# Reading a Nanobody Interface on an ASCH Domain, Mutation by Mutation

## The target and its site

The target is an ASCH domain-containing protein from Verrucomicrobia bacterium SCN 57-15, and the chain used here may be only one domain of it. The binder is a nanobody of 118 residues. The structures shown and every effect on binding come from a prediction model, not from a laboratory test.

Target sequence: MILSFGLAKAPALAKTKTVTRRDWSDKYASQFRPGTIHSAWTAAPYARGKFIGKIEIISIQREALVNLSKSREYAREELRKEGGLWTLPEFLKLFEELRFGHPFRVEFKWL

Starting nanobody sequence: QVQLVESGGGLVQAGGSLRLSCAASGSARFLDAMGWYRQAPGKERELVAAINLFDGDTYYADSVKGRFTISRDNAKNTVYLQMNSLKPEDTAVYYCAADDSMRGKRYWGQGTQVTVSS

A model of the two together, with the target as the first chain:
Amino acid sequence: MILSFGLAKAPALAKTKTVTRRDWSDKYASQFRPGTIHSAWTAAPYARGKFIGKIEIISIQREALVNLSKSREYAREELRKEGGLWTLPEFLKLFEELRFGHPFRVEFKWL
Amino acid sequence: QVQLVESGGGLVQAGGSLRLSCAASGSARFLDAMGWYRQAPGKERELVAAINLFDGDTYYADSVKGRFTISRDNAKNTVYLQMNSLKPEDTAVYYCAADDSMRGKRYWGQGTQVTVSS
């Protein structure tokens, strides 16, 4: 599968981003089981996205966004893994419509 | 949810110009690409032009290069297709599309008719 990293482009290009949060359906998420290999792009290829590299899924599970507010240490590490672009307030504001949802937390490694 | 509304289609003589608009409404914050497809009767829908919403890079099908320009309004969630030097073979229903990688979804507009007479 292809994953696009347009919003967090710089840390994806630097390959320092290792976690992404997605508001996927269960059906769509089922394509990203642990151990599966996917292609990371800056956008879809038809929109002149650029290939970044291949990734392997380490874990995928739903996690409530409010969990980031429950531990300062957890939030710091998660924001670093998300790419280090945002403070916790900024990150939560970015995902404002997801605040009551349980997006998929996708952890991956670069190959 | 994202809703896409196209406008600007119509009837024009060959050699003429039209400007299509596509307004995205709703939760459009995570759209990473928008583009235009077209479909003539009895043919498959084909990609015409696309724009990366984060860096502004653009794509054009060979059949429209040099004649069509895709652009966006940074203040609005709106993309445009400026169509110049129109030919009868450009006659189609033009559909706006937007990709939302956050939700793993593509959204489609209702379509707008472009008819180019000789």

Both chains are numbered sequentially from their first residue, so nanobody positions may differ from standard antibody schemes.

The site on the target mixes several surfaces. Leu7, Leu94 and Phe95 form greasy ground, with Gly6 beside Leu7. Asp23, Glu96 and Glu97 supply negative charge. Tyr46 offers an aromatic ring with a hydroxyl, and Arg48 a positive charge.

The starting nanobody meets this site with all three of its variable loops (CDRs). Phe30 in CDR1 and Phe54 in CDR2 cover the greasy ground, Arg103 in CDR3 pairs with the target's Asp23 and Glu97, and Asp99 and Arg106 in CDR3 hydrogen-bond to its Tyr46. This starting design is the first incumbent, and each design below is compared with the incumbent of its moment.

## CDR2 at Gly6 and Leu7, CDR1 at Ser4

The first design carries Phe54Tyr, in CDR2. The mutation is predicted to be neutral, so the incumbent stays. Phe54 lies against the target's Gly6 and Leu7, and Tyr54 does the same. The likely reason is that both side chains are aromatic and similar in size. Elsewhere, the nanobody's Arg29 loses its packing on target Leu94, with no visible penalty.

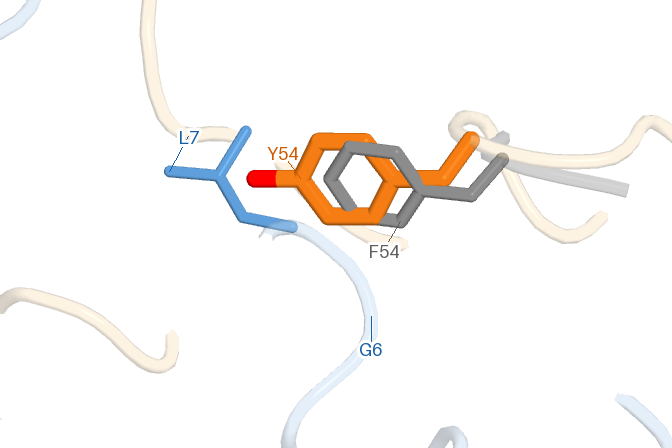
Phe54Tyr beside target residues Gly6 and Leu7, with the old side chain in gray, the new one in orange and the target in blue. These views use one predicted model apiece and draw its polar contacts as dashes; a bond that most other predictions lack is treated as absent in the text.

The next design makes one change in CDR1, Asp32Glu. It is predicted to be beneficial and becomes the new incumbent. Asp32 comes close to the target's Ser4 without making a real contact, whereas Glu32 hydrogen-bonds to it. Glutamate keeps the acid but is longer, which probably lets it reach. Arg103 also gains packing on target Asp23, while Tyr59 loses its packing on target Arg48.

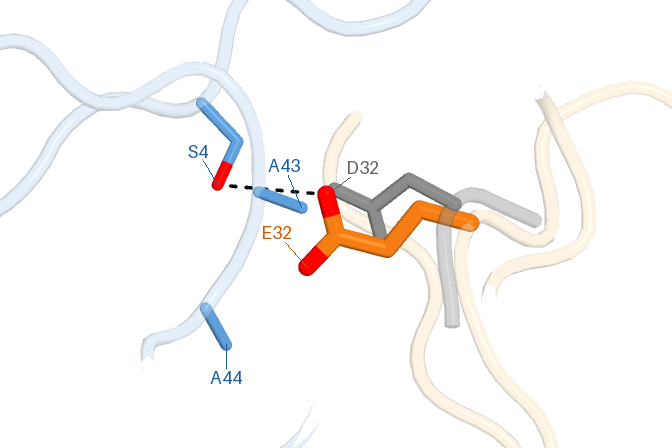
Asp32Glu near target residues Ser4, Ala43 and Ala44.

## CDR1 beside Leu94 and Glu96

Arg29Glu in CDR1 is now joined with Gly104Leu in CDR3. The pair is predicted to be strongly deleterious, and the incumbent stays. In the incumbent, Arg29 packs on the target's Leu94 and forms a salt bridge with its Glu96, while Gly104 sits near Trp24 and Tyr28. The model cannot place the new design with confidence, so its contacts cannot be read. Putting a negative charge near Glu96 is a plausible cause, but Leu104 may share the blame.

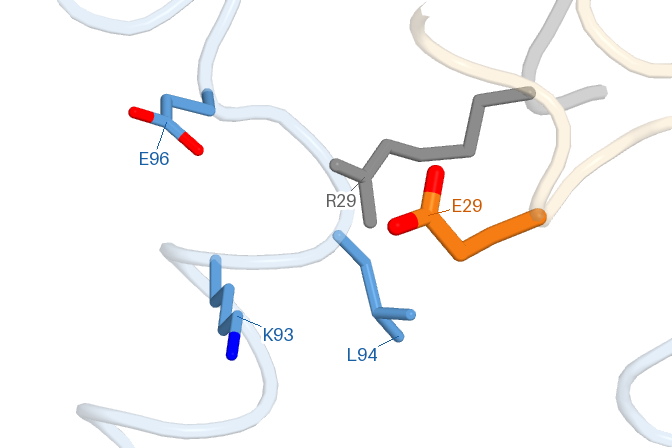
Arg29Glu near target residues Lys93, Leu94 and Glu96.

Another design pairs Arg29Gln with Asp57Trp, in CDR2. Together they are predicted to be deleterious, and the incumbent is kept. Gln29 still packs on target Leu94 and hydrogen-bonds to that residue's backbone, but the salt bridge with Glu96 is gone. Trp57 packs on the target's Ala47 and Arg48, where Asp57 had packed on Arg48 and paired with its charge. Asn52 gains a hydrogen bond to the backbone of target Ala47, and Arg103 loses its salt bridge with Glu97. The lost charge pairs probably outweigh the gains, though the two mutations cannot be separated.

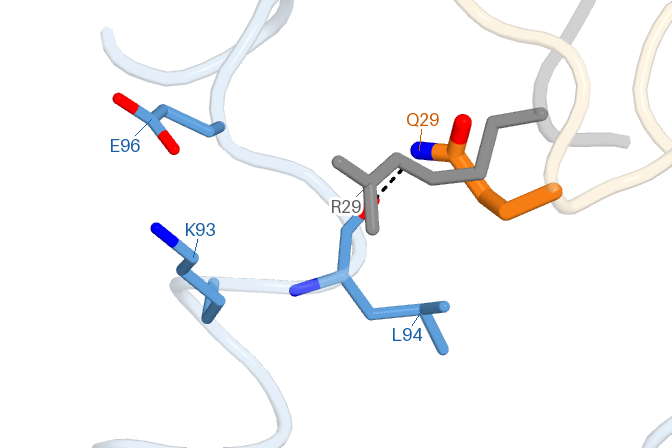
Arg29Gln near target residues Lys93, Leu94 and Glu96.

## CDR3 at Asp23, CDR1 and CDR3 at Tyr46

Tyr59Val in CDR2 comes with Arg103Leu in CDR3. This design is predicted to be strongly deleterious and is not carried forward. Tyr59 has only slight contact with the target's Tyr46 and Arg48, whereas Arg103 packs on Asp23 and forms salt bridges with both Asp23 and Glu97. No reliable placement emerges for the new design. Leucine cannot pair with two acids, which makes Arg103Leu the likelier culprit, but the design does not prove it.

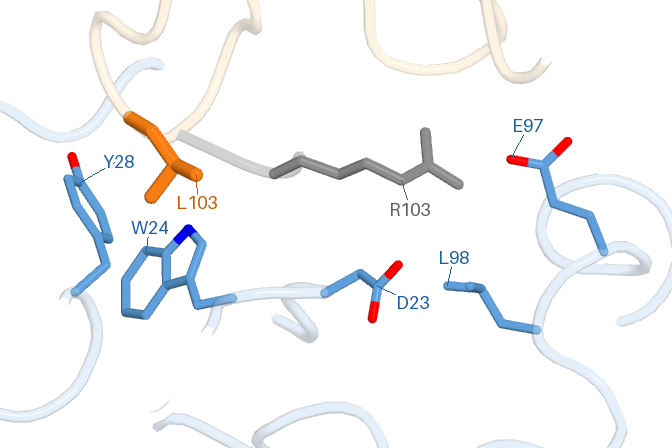
Arg103Leu, laid onto the earlier design's pose, near target residues Asp23, Trp24, Tyr28, Glu97 and Leu98.

Ala33His in CDR1 and Phe54Met in CDR2 are tried together. The prediction is again strongly deleterious, and the incumbent remains. Ala33 is a small residue just touching the target's Tyr46 and Ala47, and Phe54 packs on its Gly6 and Leu7. The model finds no trustworthy arrangement for the new pair, so the contacts offer no explanation. Histidine's extra bulk and the loss of an aromatic ring are both possible causes.

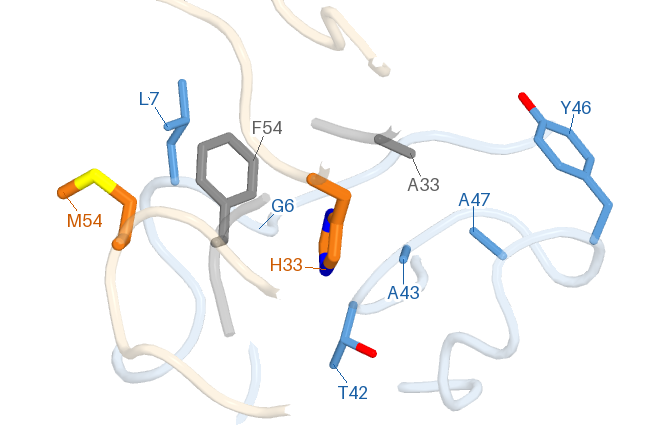
Phe54Met and Ala33His near target residues Gly6, Leu7, Thr42, Ala43, Tyr46 and Ala47.

Two CDR3 mutations follow in one design, Asp99Glu + Arg106Tyr. They are predicted to be deleterious, and the incumbent stands. Asp99 packs on target Tyr46 and hydrogen-bonds to it. Glu99 keeps the packing but takes its hydrogen bond from Ser4 instead. Arg106 also hydrogen-bonds to Tyr46, while Tyr106 merely comes near Ala44. Around them, Ala50, Asp57 and Arg103 lose packing, and Glu32, Tyr59 and Met102 gain contacts. The likeliest reason is the loss of both hydrogen bonds to Tyr46, with neither mutation singled out.

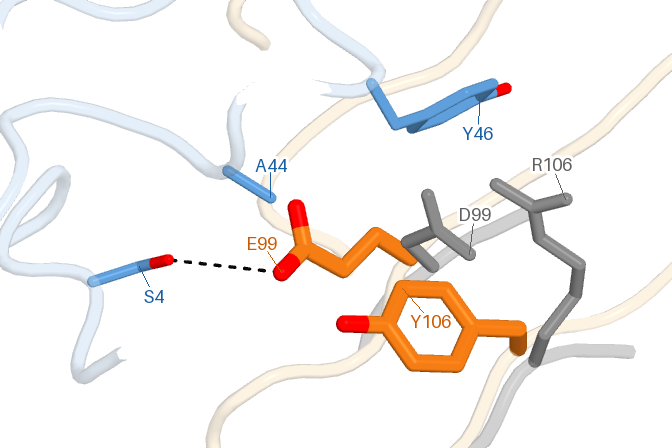
Asp99Glu and Arg106Tyr near target residues Ser4, Ala44 and Tyr46.

Next come Ala33Met in CDR1 and Arg103Asn in CDR3. Their combination is predicted to be strongly deleterious, so the incumbent does not change. Ala33 has its light contact with target Tyr46 and Ala47 to lose, and Arg103 its charge pairs with Asp23 and Glu97. Once more the new design has no dependable placement. Asparagine is polar but uncharged, so it cannot replace those salt bridges. The effect of Met33 stays unknown.

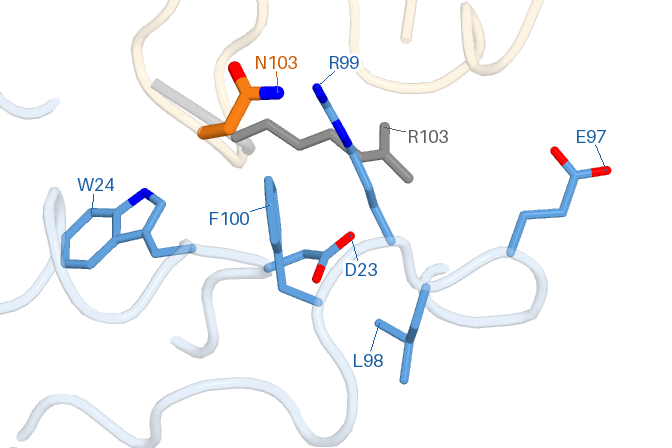
Arg103Asn near target residues Asp23, Trp24, Glu97, Leu98, Arg99 and Phe100.

## CDR1 at Phe95, CDR3 at Tyr46

Phe30Tyr, in CDR1, is tested alone. It is predicted to be neutral, and the incumbent holds. Phe30 packs on the target's Leu7, Leu94 and Phe95. Tyr30 stays on Phe95, adds packing on Glu97 and hydrogen-bonds to the backbone of Leu94, but gives up its packing on Leu7 and Leu94. A polar gain seems to offset a greasy loss.

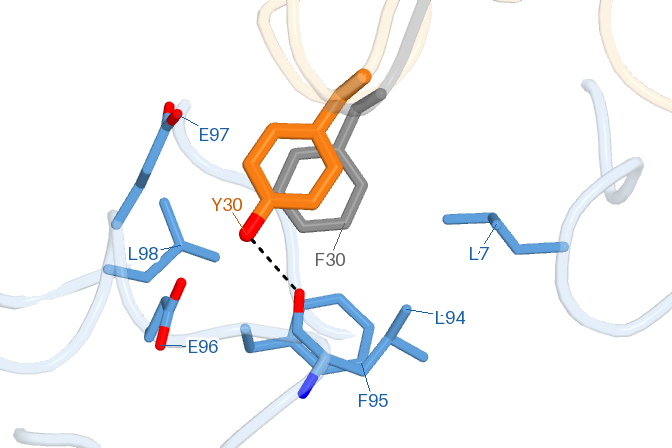
Phe30Tyr near target residues Leu7, Leu94, Phe95, Glu96, Glu97 and Leu98.

Phe54Tyr returns, this time with Arg106Lys in CDR3. The pair is predicted to be neutral, leaving the incumbent in place. Tyr54 again packs on target Gly6 and Leu7 as Phe54 does. Arg106 gives up its hydrogen bond to Tyr46, and Lys106 stays only loosely in touch with that residue. Tyr59 regains packing on target Arg48. Lysine does keep the positive charge, which may be why the lost hydrogen bond costs so little.

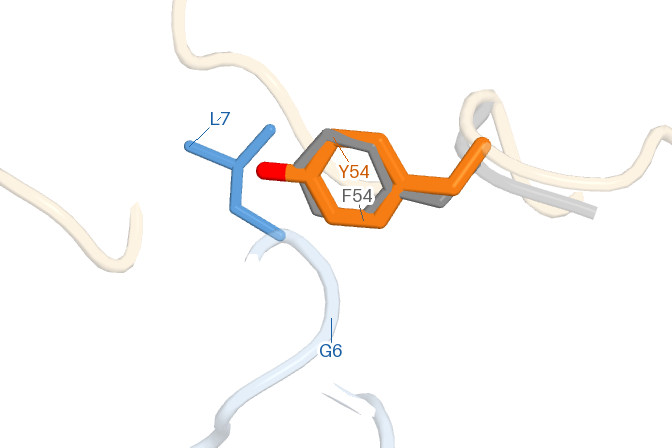
Phe54Tyr near target residues Gly6 and Leu7.

Arg106Tyr is now tried on its own. It is predicted to be strongly deleterious, and the incumbent stays. Tyr106 packs on target Tyr46 but no longer hydrogen-bonds to it. Tyr59, Ser101 and Met102 gain contacts, while Ala50 and Asp57 lose packing on Tyr46 and Arg48. The lost hydrogen bond cannot be the whole story, because Lys106 lacks it too. The missing positive charge is a possible reason, but the contacts do not settle it. Nor do they show why the same mutation looks less harmful beside Asp99Glu.

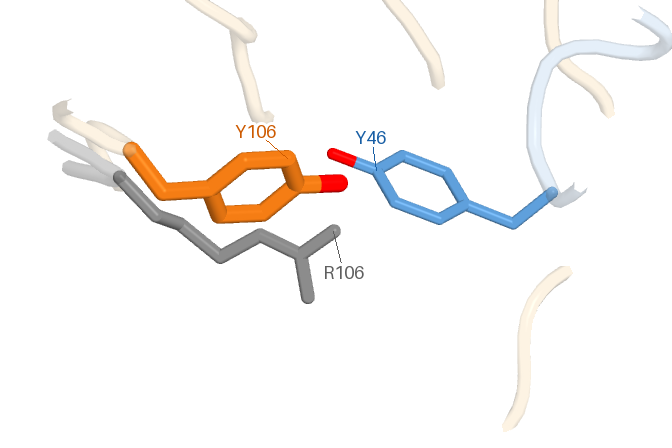
Arg106Tyr near target residue Tyr46.

Two CDR1 mutations, Arg29Lys + Glu32Tyr, make up the next design. It is predicted to be strongly deleterious, and the incumbent is retained. Lys29 still packs on target Leu94, hydrogen-bonds to its backbone and forms a salt bridge, now with Glu97 instead of Glu96. Tyr32 packs on Ser4, Ala43 and Ala44 but loses the hydrogen bond that Glu32 makes to Ser4. Ser27 and Asn52 gain contacts, and Asp55 loses its salt bridge with target Lys9. The contact changes do not account for so large a drop, and the two mutations remain entangled.

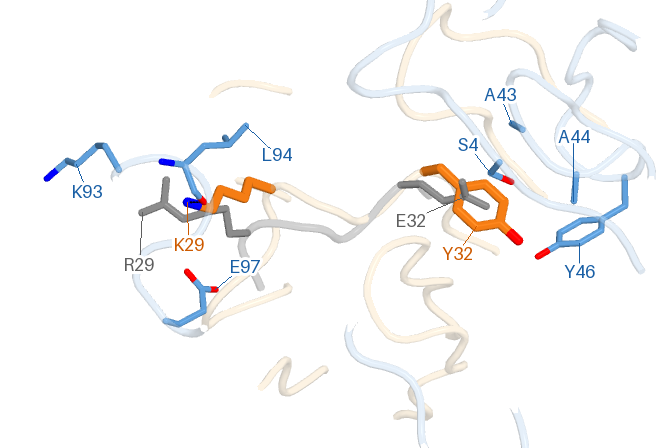
Arg29Lys and Glu32Tyr near target residues Ser4, Ala43, Ala44, Tyr46, Lys93, Leu94 and Glu97.

## CDR2 from Gly6 to Arg48

Phe54Tyr appears here with Tyr59Arg, also in CDR2. The design is predicted to be beneficial and becomes the new incumbent. Tyr54 packs on the target's Gly6 and Leu7 and now on Ala43 too. Tyr59 made only glancing contact with Tyr46 and Arg48, whereas Arg59 packs on both and hydrogen-bonds to the backbone of Tyr46. Asn52 gains a hydrogen bond to the backbone of target Ala47 and packs on it, while Asp55 loses its salt bridge with Lys9. Since Phe54Tyr alone looked neutral on the starting design, Arg59 probably matters here, alone or in combination.

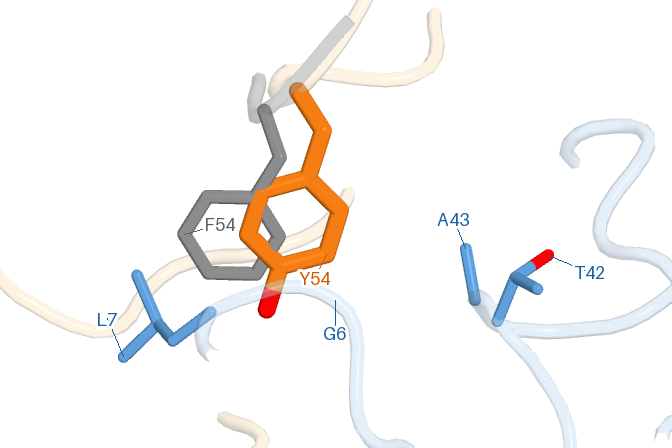
Phe54Tyr near target residues Gly6, Leu7, Thr42 and Ala43.

Against this new incumbent, Tyr54Gln is combined with Asp57Glu. The two are predicted to be strongly deleterious, so the incumbent stays. Gln54 packs only on target Gly6, losing Leu7 and Ala43. Glu57 barely meets Arg48, on which Asp57 packs, and Arg59 loses its hydrogen bond to the Tyr46 backbone. Replacing an aromatic ring with a polar chain on greasy Leu7 is a likely cause, but this design cannot say what Glu57 adds.

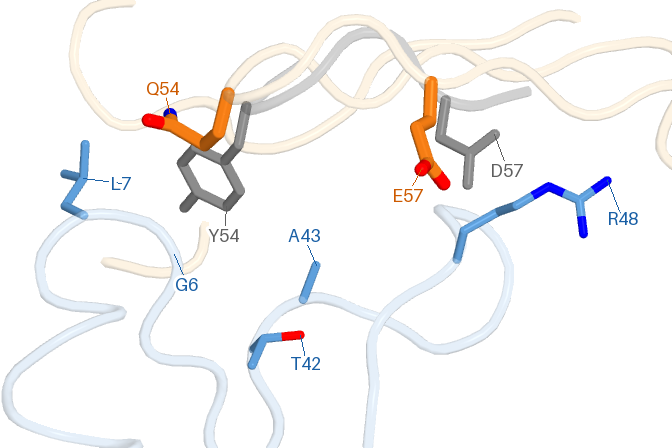
Tyr54Gln and Asp57Glu near target residues Gly6, Leu7, Thr42, Ala43 and Arg48.

Tyr54Gln is then made alone. By itself it is predicted to be strongly deleterious, and the incumbent holds. Gln54 has only faint contact with target Gly6 and Leu7 and none with Ala43. Arg29 loses its salt bridge with Glu96 and its hydrogen bond to the Lys93 backbone, and Arg59 its hydrogen bond to the Tyr46 backbone. Met102 gains packing on Leu98. The missing aromatic ring is the probable root.

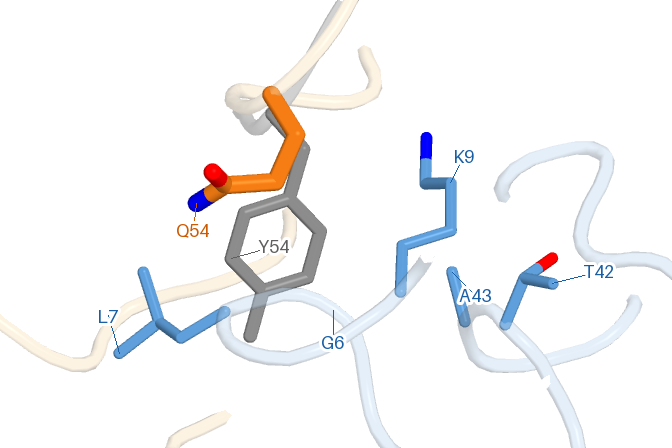
Tyr54Gln near target residues Gly6, Leu7, Lys9, Thr42 and Ala43.

## Asp23, Leu94 and Tyr28

Ala50Asn in CDR2 is combined with Arg103His in CDR3. The design is predicted to be strongly deleterious and is set aside. Asn50 trades packing on target Tyr46 for a hydrogen bond to its backbone. His103 still packs on Asp23 and hydrogen-bonds to it, but both of Arg103's salt bridges, with Asp23 and Glu97, disappear. Arg29, Asn52 and Thr58 also lose contacts, and Asp57 gains a salt bridge with Arg48. Weaker charge pairing at position 103 is a fair inference, not an isolated effect.

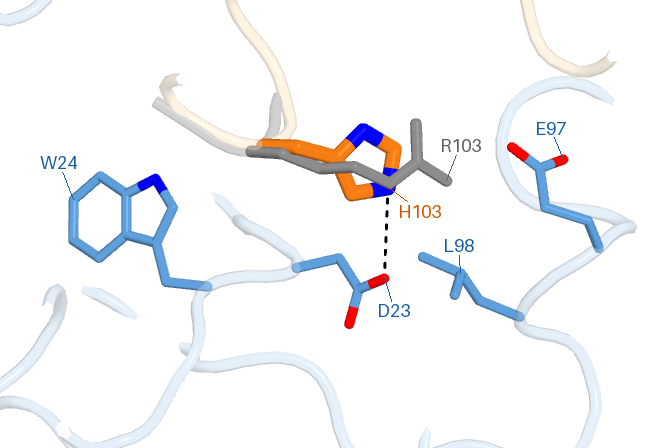
Arg103His near target residues Asp23, Trp24, Glu97 and Leu98.

Arg29Leu in CDR1 and Tyr54Phe in CDR2 form the next design. It is predicted to be strongly deleterious, and the incumbent remains. Arg29 packs on target Leu94, hydrogen-bonds to the backbones of Lys93 and Leu94, and pairs with Glu96. Leu29 keeps just a light touch on Leu94. Phe54 still packs on Gly6 and Leu7 but loses Ala43, and Arg59 loses its hydrogen bond to the Tyr46 backbone. The loss of charge at position 29 is the stronger suspect, since Phe and Tyr were interchangeable at 54 earlier, though with Tyr59 alongside.

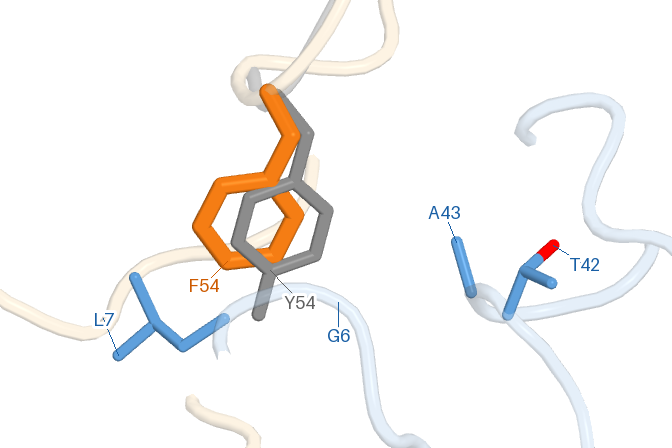
Tyr54Phe near target residues Gly6, Leu7, Thr42 and Ala43.

Met34Val in CDR1 is paired with Gly104Phe in CDR3. The pair is predicted to be beneficial and becomes the incumbent. Met34 only skims target Tyr46, and Val34 has no steady contact with the target. Gly104 has no side chain to offer nearby Trp24 and Tyr28, while Phe104 packs on Tyr28. That new aromatic contact is the likely source of the gain, although Val34 is never tested separately.

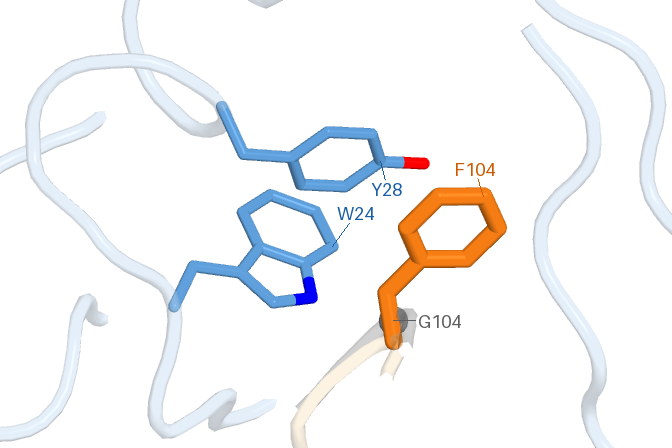
Gly104Phe near target residues Trp24 and Tyr28.

Arg29Tyr in CDR1 and Asn52His in CDR2 are made together. They are predicted to be strongly deleterious, and the incumbent stays. Arg29 has its packing, backbone hydrogen bonds and salt bridge at target residues 93 to 96 to lose, and Asn52 its packing and backbone hydrogen bond at Ala47. The model gives no confident placement of the new design. Tyrosine cannot supply arginine's charge, but His52 may contribute as well.

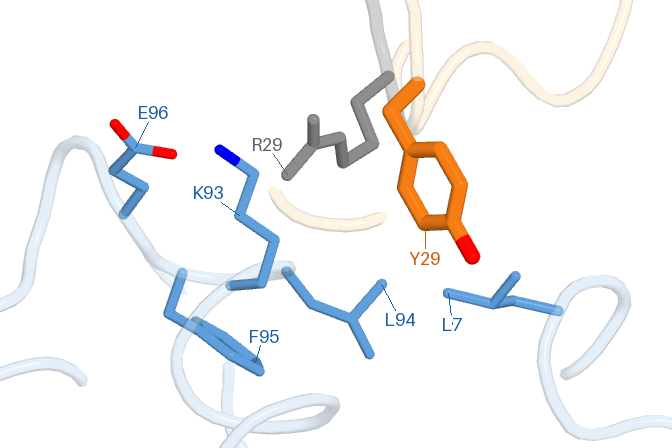
Arg29Tyr near target residues Leu7, Lys93, Leu94, Phe95 and Glu96.

## The complete interface

The last incumbent is the overall best. It carries Asp32Glu, Met34Val, Phe54Tyr, Tyr59Arg and Gly104Phe, and it is predicted to be far better than the starting design.

Final nanobody sequence: QVQLVESGGGLVQAGGSLRLSCAASGSARFLEAVGWYRQAPGKERELVAAINLYDGDTRYADSVKGRFTISRDNAKNTVYLQMNSLKPEDTAVYYCAADDSMRFKRYWGQGTQVTVSS

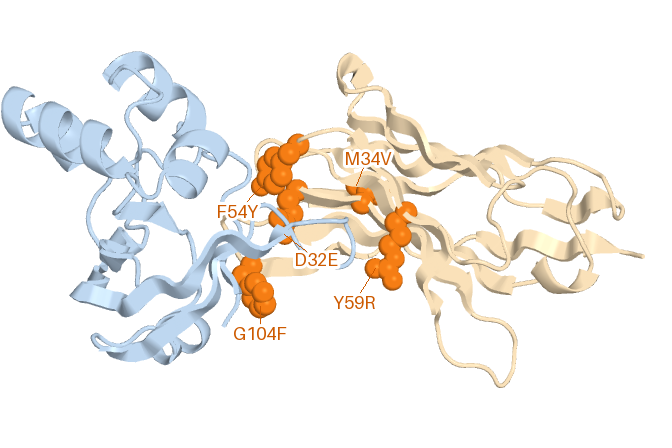
The whole final complex, with the target in pale blue, the nanobody in pale orange and the side chains that differ from the start as orange spheres.

## What this target wants from a binder

The predictions favor an aromatic side chain at nanobody position 54, over the target's Gly6 and Leu7. Phe and Tyr look equivalent in the starting context, and Gln is clearly disfavored even alone. Position 30, by Leu94 and Phe95, likewise accepts either Phe or Tyr.

Arginine is favored at two positions facing the target's acids. Arg103 serves Asp23 and Glu97, and Arg29 serves Glu96 and the nearby backbone. Every replacement tried at either position sits in a worse design, but always beside a second mutation, so these are strong suggestions and not isolated results. Even lysine at 29 appears in a poor design, so charge alone may not be enough there.

Around Tyr46, the predictions favor keeping Arg106. Lysine seems tolerated and tyrosine does not. Arg59 appears helpful beside Tyr46 and Arg48, though it was tested only with Tyr54. At position 32, glutamate reaching Ser4 is the clearest single gain.

At position 104, facing Tyr28, Phe looks promising, while Leu appears only in a failed pair with Arg29Glu. Larger residues at Ala33, Asn at 50 and His at 52 are best treated with caution, since each was seen only in a poor combination.

In short, the predictions favor aromatic rings over the greasy patches, arginines facing the acids and a glutamate that reaches Ser4. They warn against giving up an aromatic ring at 54 or the positive charge at 106. New contacts alone are a poor guide, because several designs gain some and are still predicted to bind worse.